The binder covered a surface of small ubiquitin-related modifier (SUMO) where an exposed strand runs beside a helix. Hydrophobic side chains lined the groove between them, and lysines and an arginine stood along its rim.

Target sequence: MAHEKPEEGVKTESNDYIDLKVVGQDGSVVQFKIKRHTPLSKLIKAYCERQGLSMRQIRFQFDGQPLNERDTAAQLEMETEDTVDVFQQQVGAGCGGVCL

Starting binder sequence: SLLLRKERDKISIEILNIFIDILEKNKDSKNIEEIINIIIRIYKLMAESYVPKEASLEQKEKMLKLADLIFDLQDKHGIEDNHVFIVMVQQ

Co-folded model of the target and the binder:
């Protein structure tokens, strides 16, 4: 084996960014690469912009728990290949237009 | 048409290769942060314009490589960012 010159690069960075999948109800998958400390609200915004969706009309879950705006992958201990699920927000469906 | 799609995929891969090459050749440049920001802006436009149901494997592989390279360089140079990169879309 010829002498291999390793690239003098970042060596601890493998824990700083991850690949996450966002799975829609239609079976679509959008895969993102983010830093672990990036607010997941940015992921949500990017997904909505790409899919042409309103953030008011959908909600996101990880491990069955709703995502909060300030959550990060680091805080939720997410790992590469983890999945975020997208659901239709159920707002006003039982009221039929007017609700008190 | 299929022919137009084939030509767009070729152009996209060419552009991604150019970005990777620019970053690799400028990895120690004092201007690397500005170069990264320009590439990120163009990359996002490409990702939004390309909503391919059938992106080629080569295209996806290059998108992943570019995103990794950008993050590695930002870490190397202490560049703070909160960018989110779309690296694959599947219908």
């Amino acid at each position: 084996m010829a002498h291999e010159k390793p690239e003098e690069g970042v060596k601890t960075e493998s824990n700083d960014y991850i690949d996450l999948k966002v799975v829609g109800q239609d079976g679509s998958v959008v895969q993102f690469k983010i830093k672990r400390h990036t607010p997941l609200s940015k992921l949500i915004k990017a997904y909505c912009e790409r899919q042409g969706l309103s953030m008011r009309q959908i909600r996101f879950q990880f491990d069955g728990q709703p995502l909060n705006e300030r959550d990060t992958a680091a805080q939720l201990e997410m790992e590469t290949e983890d999945t975020v699920d997208v659901f239709q927000q159920q707002v006003g469906a039982g009221c039929g237009g007017v609700c008190l | 048409s299929l022919l137009l799609r084939k030509e767009r995929d070729k152009i996209s891969i060419e552009i991604l290769n150019i970005f990777i090459d620019i970053l690799e050749k400028n990895k120690d440049s004092k201007n690397i942060e500005e170069i990264i920001n320009i590439i990120i802006r163009i990359y996002k436009l490409m990702a939004e314009s390309y909503v391919p149901k059938e992106a080629s494997l080569e295209q996806k592989e290059k998108m992943l490589k570019l995103a990794d390279l950008i993050f590695d360089l930002q870490d190397k140079h202490g560049i703070e960012d909160n960018h989110v990169f779309i690296v694959m879309v599947q219908q």

The binder's C-terminal strand paired with the target's backbone around Val29 to Lys33, while its third helix lay across the target's Tyr17, Lys33 and Lys35. Each step edited the baseline, the best design up to that point. All structures and binding outcomes described here were computed, not measured.

The first step put threonine in place of Ile38, glutamate in place of Asp75 and tyrosine in place of His83, and predicted binding improved greatly. Position 38 stayed off the interface, and the loop residue Tyr83 only grazed it. On the third helix, position 75 lost its salt bridge to the target's Lys35, which instead hydrogen-bonded to the binder's Gln74 and the backbone of its Asp81. No edit could be credited alone, and all three entered the baseline.

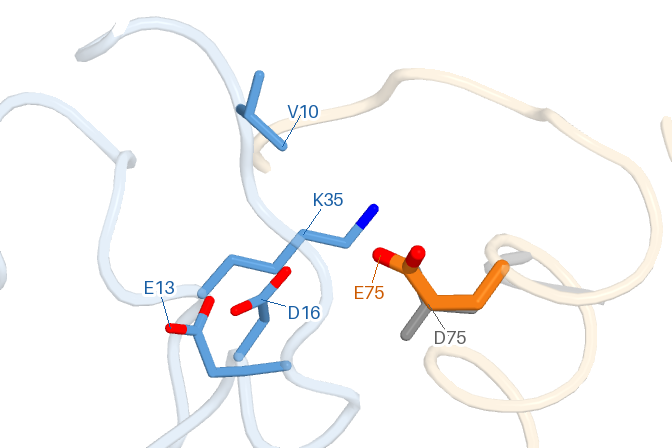
Glutamate in place of Asp75, with the old side chain gray, the new one orange, and target residues including Asp16 and Lys35 blue. Only one of the repeated predictions is pictured each time, with dashes for its possible hydrogen bonds; only those that persist from model to model count as bonds in the text.

With isoleucine in place of Gln74, the binder was predicted to grip the target far less tightly. Glutamine had hydrogen-bonded to the target's Lys35, which a hydrocarbon side chain cannot do. The complex could no longer be modelled reliably, suggesting that this polar contact mattered, and Gln74 stayed.

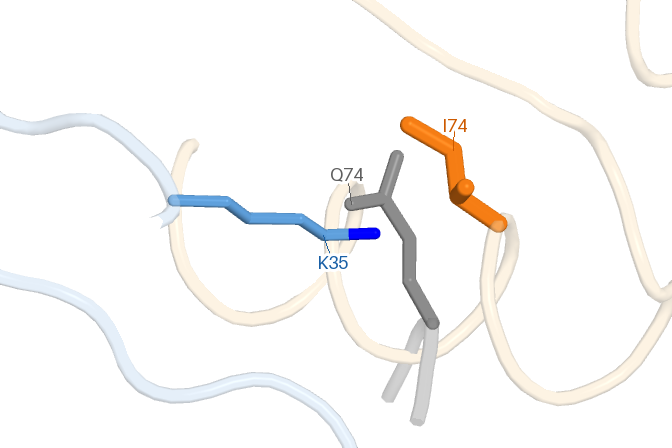
Isoleucine in place of Gln74, with the target's Lys35.

After aspartate was put in place of Val84, computed binding was better than the baseline's. This loop valine had nestled against the target's Phe32, Ile34, Lys42, Leu43 and Ala46. Aspartate formed a salt bridge with Lys42, and the binder shifted, bringing its Ile86 against the target's Ile34. The likely benefit was a charge paired at the rim while a neighbor filled the groove. The edit was kept.

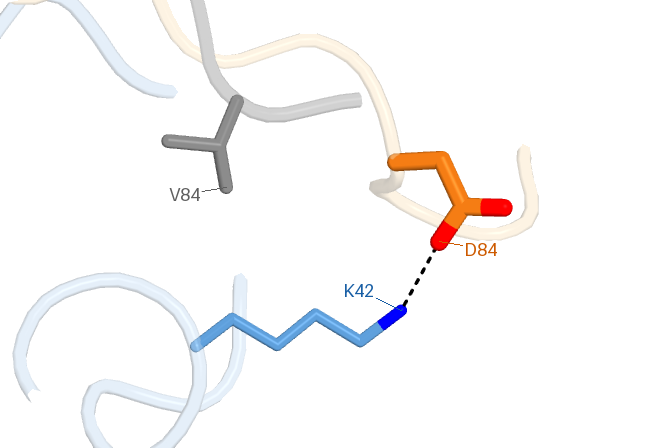
Aspartate in place of Val84, with the target's Lys42 and the old binder laid onto the new pose.

Serine in place of Ala67, leucine in place of Glu75 and asparagine in place of Gln90 together sent predicted affinity sharply down. Ala67 had rested against the target's Lys33 and Glu75 against its Asp16, while Gln90 had only brushed the target. With no dependable model of the new complex, the cause remained unclear, and the edits were dropped.

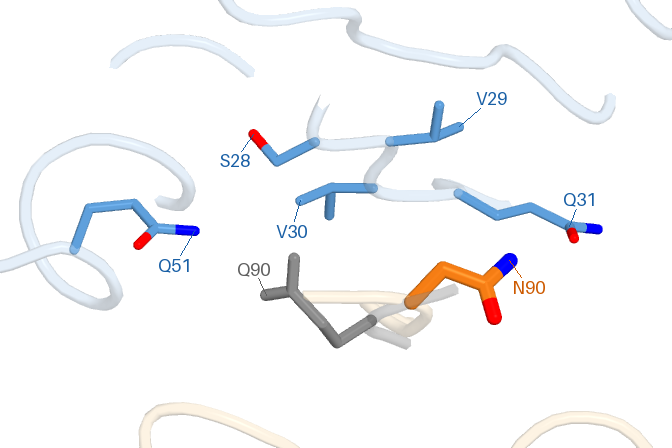
Asparagine in place of Gln90, with the target's Ser28 to Gln31 and Gln51.

Aspartate in place of Glu75, isoleucine in place of Val89 and proline in place of Gln90 were estimated to diminish binding greatly. The shorter acid no longer lay against the target's Asp16, and position 89 kept its backbone bond to the target's Gln31 but stopped packing there. Proline, lacking an amide hydrogen, may also have suited the strand poorly. None was retained.

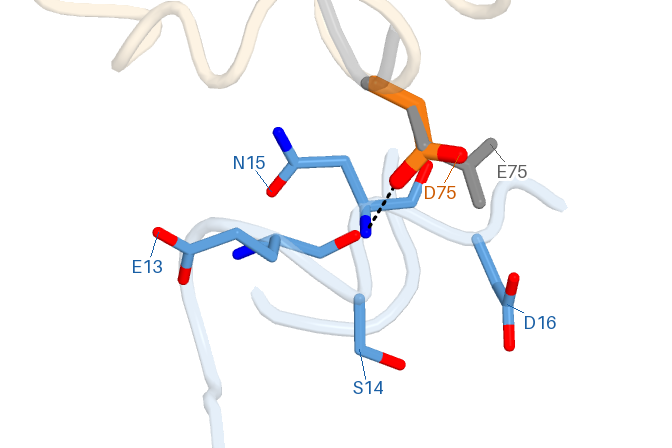
Aspartate in place of Glu75, with the target's Glu13 to Asp16.

Lysine in place of Glu14 and glycine in place of Ala47 made the binder stickier toward the target in the prediction. Position 14, on the first helix, made no lasting contact either way. Unlike the baseline's alanine, Gly47 hydrogen-bonded through its backbone to the target's Arg50, perhaps because the loop was more flexible. Their contributions could not be separated, and both joined the baseline.

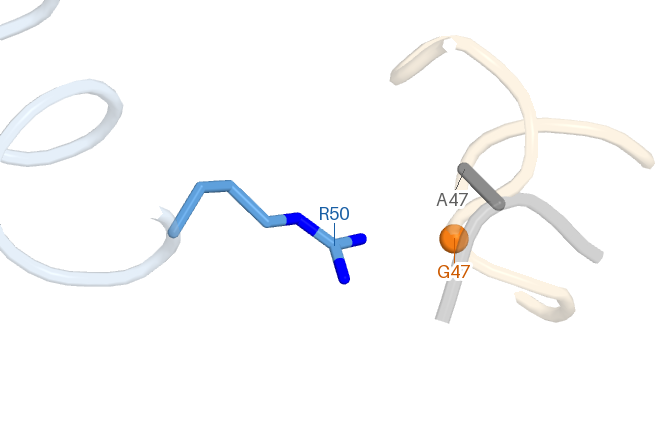
Glycine in place of Ala47, with the target's Arg50.

With glutamate in place of Asp21 and leucine in place of Tyr43, predicted binding held. Both helical positions stayed clear of the target. The binder's Gln90 gained a hydrogen bond to the target's Gln51, and its Gly47 lost the bond to Arg50, which suggested that the latter was not indispensable. The baseline stood.

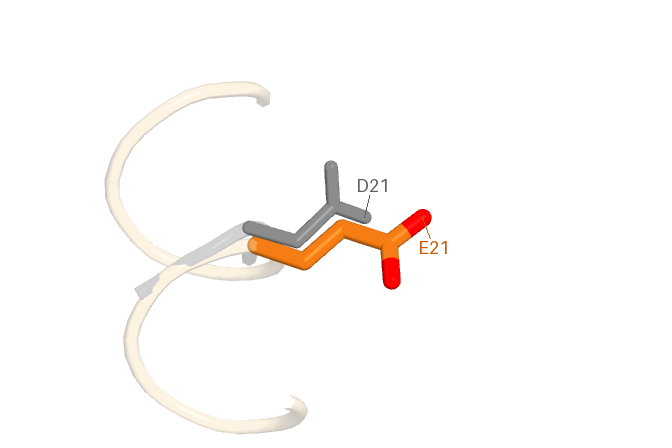
Glutamate in place of Asp21, with no target residue near enough to draw.

Carrying only glutamate in place of Asp21, the binder was expected to grip about as tightly as the baseline. The edit preserved the charge at a site away from the target, and it was not adopted. Read with the preceding step, it implied that leucine at position 43 had also mattered little.

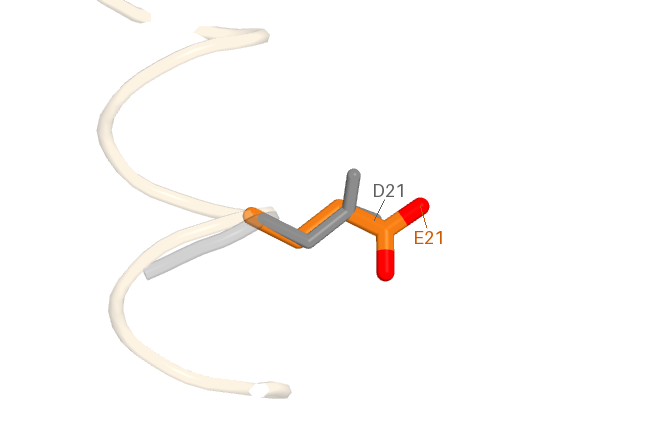
Glutamate alone in place of Asp21, with no target residue within drawing range.

After isoleucine was put in place of Asp84, Val87 and Val89, computed binding was far worse than the baseline's. Ile84 traded the salt bridge with the target's Lys42 for packing against its Ile34 and Leu43. The strand slipped: Ile87 bonded to the target's Gln31 instead of Lys33, and Ile89 lost its backbone pairing. Added hydrophobic bulk apparently did not compensate, and the set was discarded.

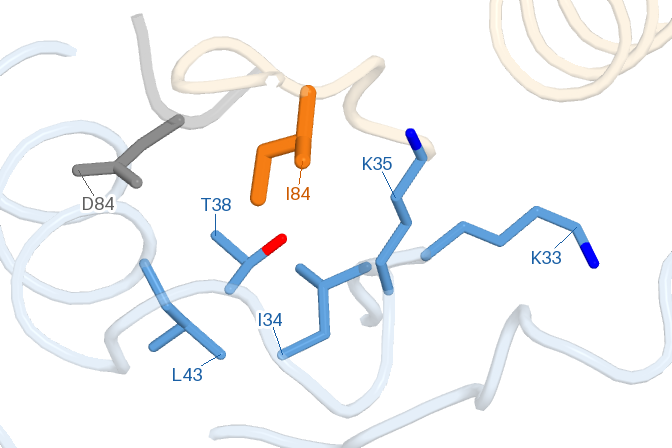
Isoleucine in place of Asp84, with target residues including Ile34 and Leu43 and the old binder laid onto the new pose.

Tyrosine in place of Phe71 and isoleucine in place of Met88 lowered predicted affinity steeply. Tyrosine kept the ring's contacts on the third helix and added a hydrogen bond to the backbone of the target's Lys33. Methionine had reached from the strand to the target's Val30, Phe32, Tyr47 and Arg50, whereas the shorter, branched isoleucine met only Phe32 and Arg50. A poorly filled groove was a plausible cause, though untested alone, and neither edit was kept.

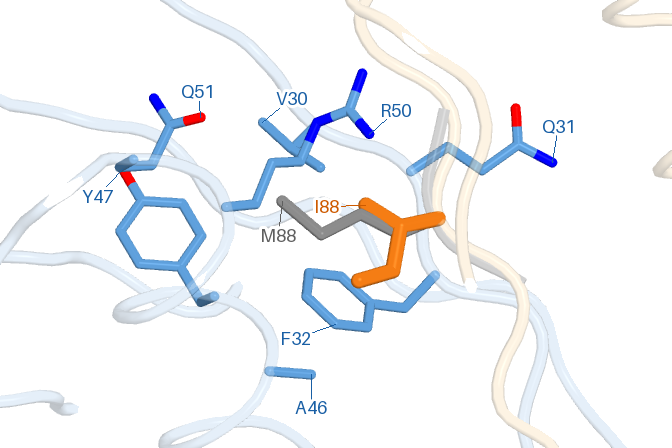
Isoleucine in place of Met88, with target residues including Val30, Phe32, Tyr47 and Arg50.

Tryptophan in place of both Phe71 and Val89, with asparagine in place of Gln91, was estimated to weaken binding greatly. The larger ring at position 71 lost touch with the target's Ile34, although Trp89 kept its backbone bond and packed against the target's Gln31. Asn91 gave up backbone pairing and packing with the target's Val29. The fit seemed to loosen at both helix and strand end, and the baseline remained.

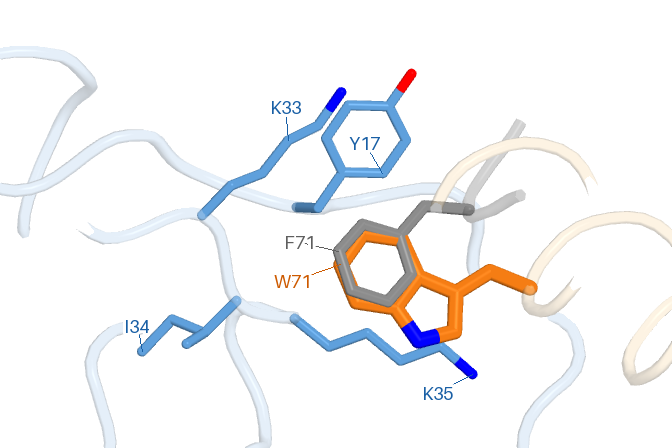
Tryptophan in place of Phe71, with the target's Tyr17, Lys33, Ile34 and Lys35.

Leucine in place of Asp68, glutamine in place of Glu75 and glutamate in place of Asp84 left the binder far less sticky in the prediction. Asp68 had hydrogen-bonded to the target's Tyr17 and formed a salt bridge with its Lys33, neither of which leucine could do. The contacts with the target's Asp16 and Lys42 were also at stake, but no trustworthy structure emerged to apportion the loss. The edits were set aside.

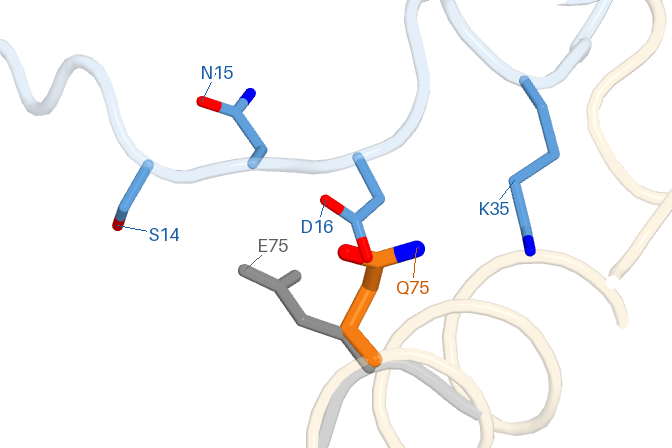
Glutamine in place of Glu75, laid onto the baseline's pose, with the target's Ser14 to Asp16 and Lys35.

With tyrosine in place of Ala67 and glutamate in place of Val89, predicted binding worsened greatly. A large ring may have crowded the target's Lys33, where alanine had fitted, and glutamate favors strands less than the valine that had paired with the target's Gln31. The binder's placement was too uncertain to confirm either idea, and both edits were dropped.

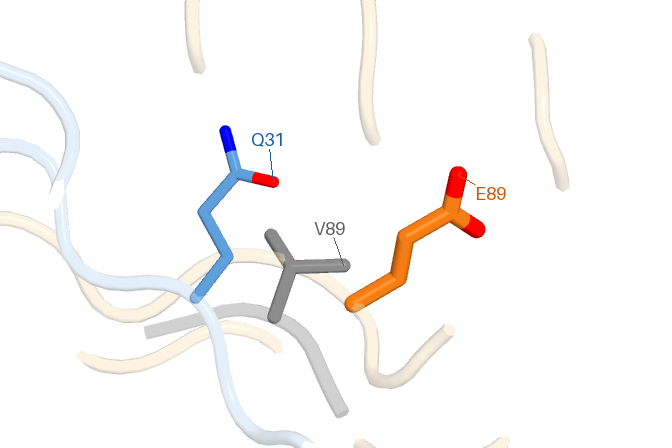
Glutamate in place of Val89, with the target's Gln31.

Given aspartate in place of Glu75 and methionine in place of Val89, the binder was predicted to grip far less tightly. Aspartate remained near the like-charged Asp16 of the target without packing against it. Met89 kept the backbone bond to the target's Gln31, though the binder's Leu64 lost contact with that residue. These modest changes did not readily explain so large a loss. The baseline was unchanged.

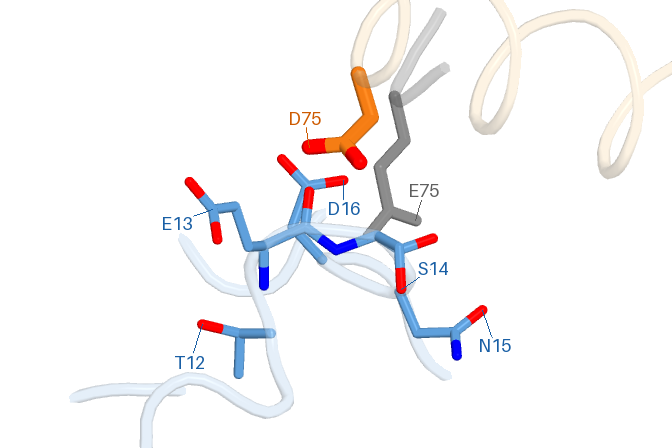
Aspartate in place of Glu75, with the target's Thr12 to Asp16.

After glutamine was put in place of Tyr50, computed binding was worse than the baseline's. The loop tyrosine had lain against the target's Arg50, whereas glutamine made no lasting contact. The binder's hydrogen bonds from Gly47 and Asp68 also disappeared. An aromatic face probably suited the arginine's flat, charged end, and Tyr50 stayed.

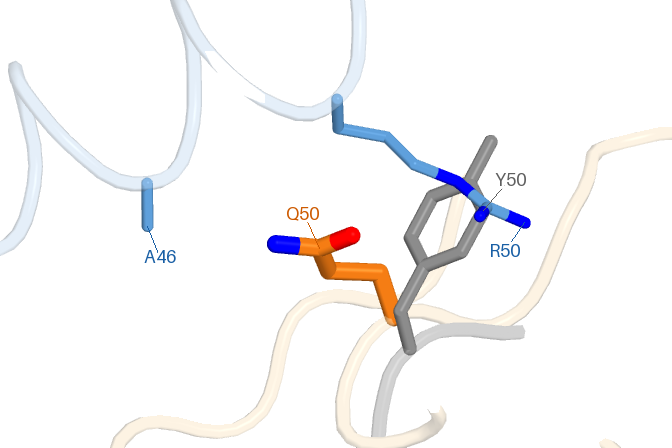
Glutamine in place of Tyr50, with the target's Ala46 and Arg50.

Valine in place of Asp72, with glutamate in place of both Asp81 and Asp84, sharply reduced predicted affinity. Valine could not keep the hydrogen bond to the target's Tyr17. Glu81 gained a salt bridge to the target's Lys35, but the binder's Gln74 lost its bond there, and Glu84 no longer engaged the target's Lys42. Side-chain length appeared to matter as well as charge, and the edits were not kept.

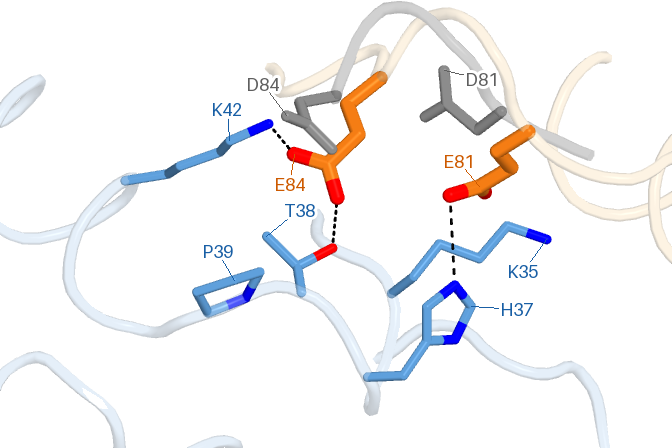
Glutamate in place of Asp84 and Asp81, with target residues including Lys35 and Lys42.

Phenylalanine in place of Asp72 and tyrosine in place of Gln90 were estimated to diminish binding greatly. Tyr90 lay against the target's Val30 as glutamine had. Phe72 scarcely met the target's Tyr17, and neither it nor the binder's Asp68 hydrogen-bonded to that residue. As with valine, losing a polar partner for Tyr17 was a likely cost. The pair was discarded.

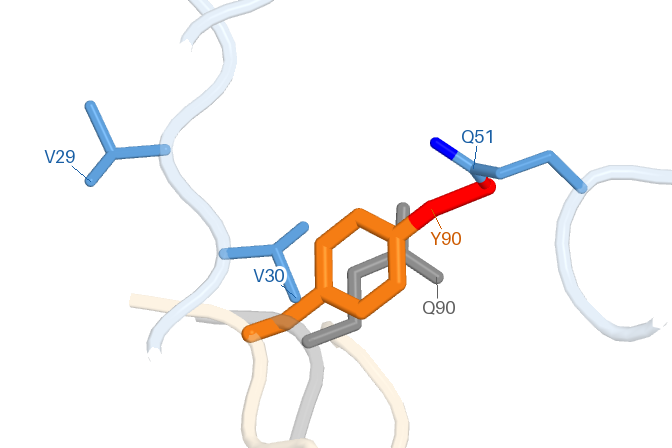
Tyrosine in place of Gln90, with the target's Val29, Val30 and Gln51.

The best design was therefore the baseline from the sixth step, carrying Lys14, Thr38, Gly47, Glu75, Tyr83 and Asp84. Its interface was modelled with confidence, and it was predicted to bind far better than the starting design.

Final binder sequence: SLLLRKERDKISIKILNIFIDILEKNKDSKNIEEIINTIIRIYKLMGESYVPKEASLEQKEKMLKLADLIFDLQEKHGIEDNYDFIVMVQQ

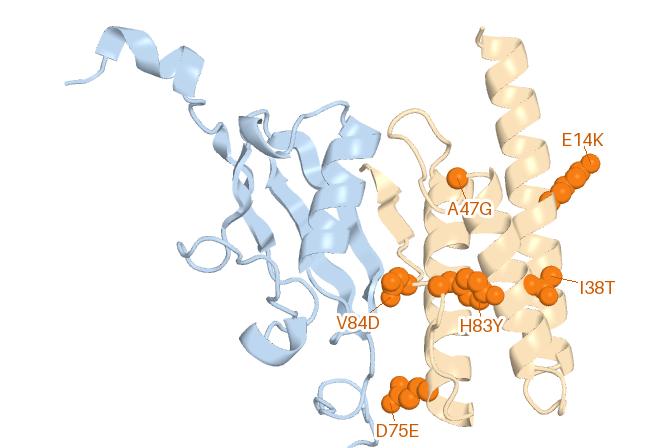
The final complex, with the target pale blue, the binder pale orange and side chains that differ from the start as orange spheres.

The predictions favored a binder whose Val87, Val89 and Gln91 paired with the target's backbone at Lys33, Gln31 and Val29, with hydrophobic Ile86 and long, flexible Met88 filling the groove. On the third helix, they favored a small Ala67, Phe71 against the target's Tyr17 and Lys33 to Lys35, and short acids at 68 and 72 to bond with Tyr17, the former also pairing with Lys33. Glutamate accompanied the best results at binder position 75, for unclear reasons.

Single edits gave the clearest guidance, all at the charged rim: polar Gln74 for the target's Lys35, Asp84 for its Lys42 and aromatic Tyr50 for its Arg50. The predictions argued against replacing the polar contacts with hydrophobic side chains and, less certainly because those edits came in groups, against lengthening Asp84, enlarging Ala67 or Phe71, or disturbing the paired strand.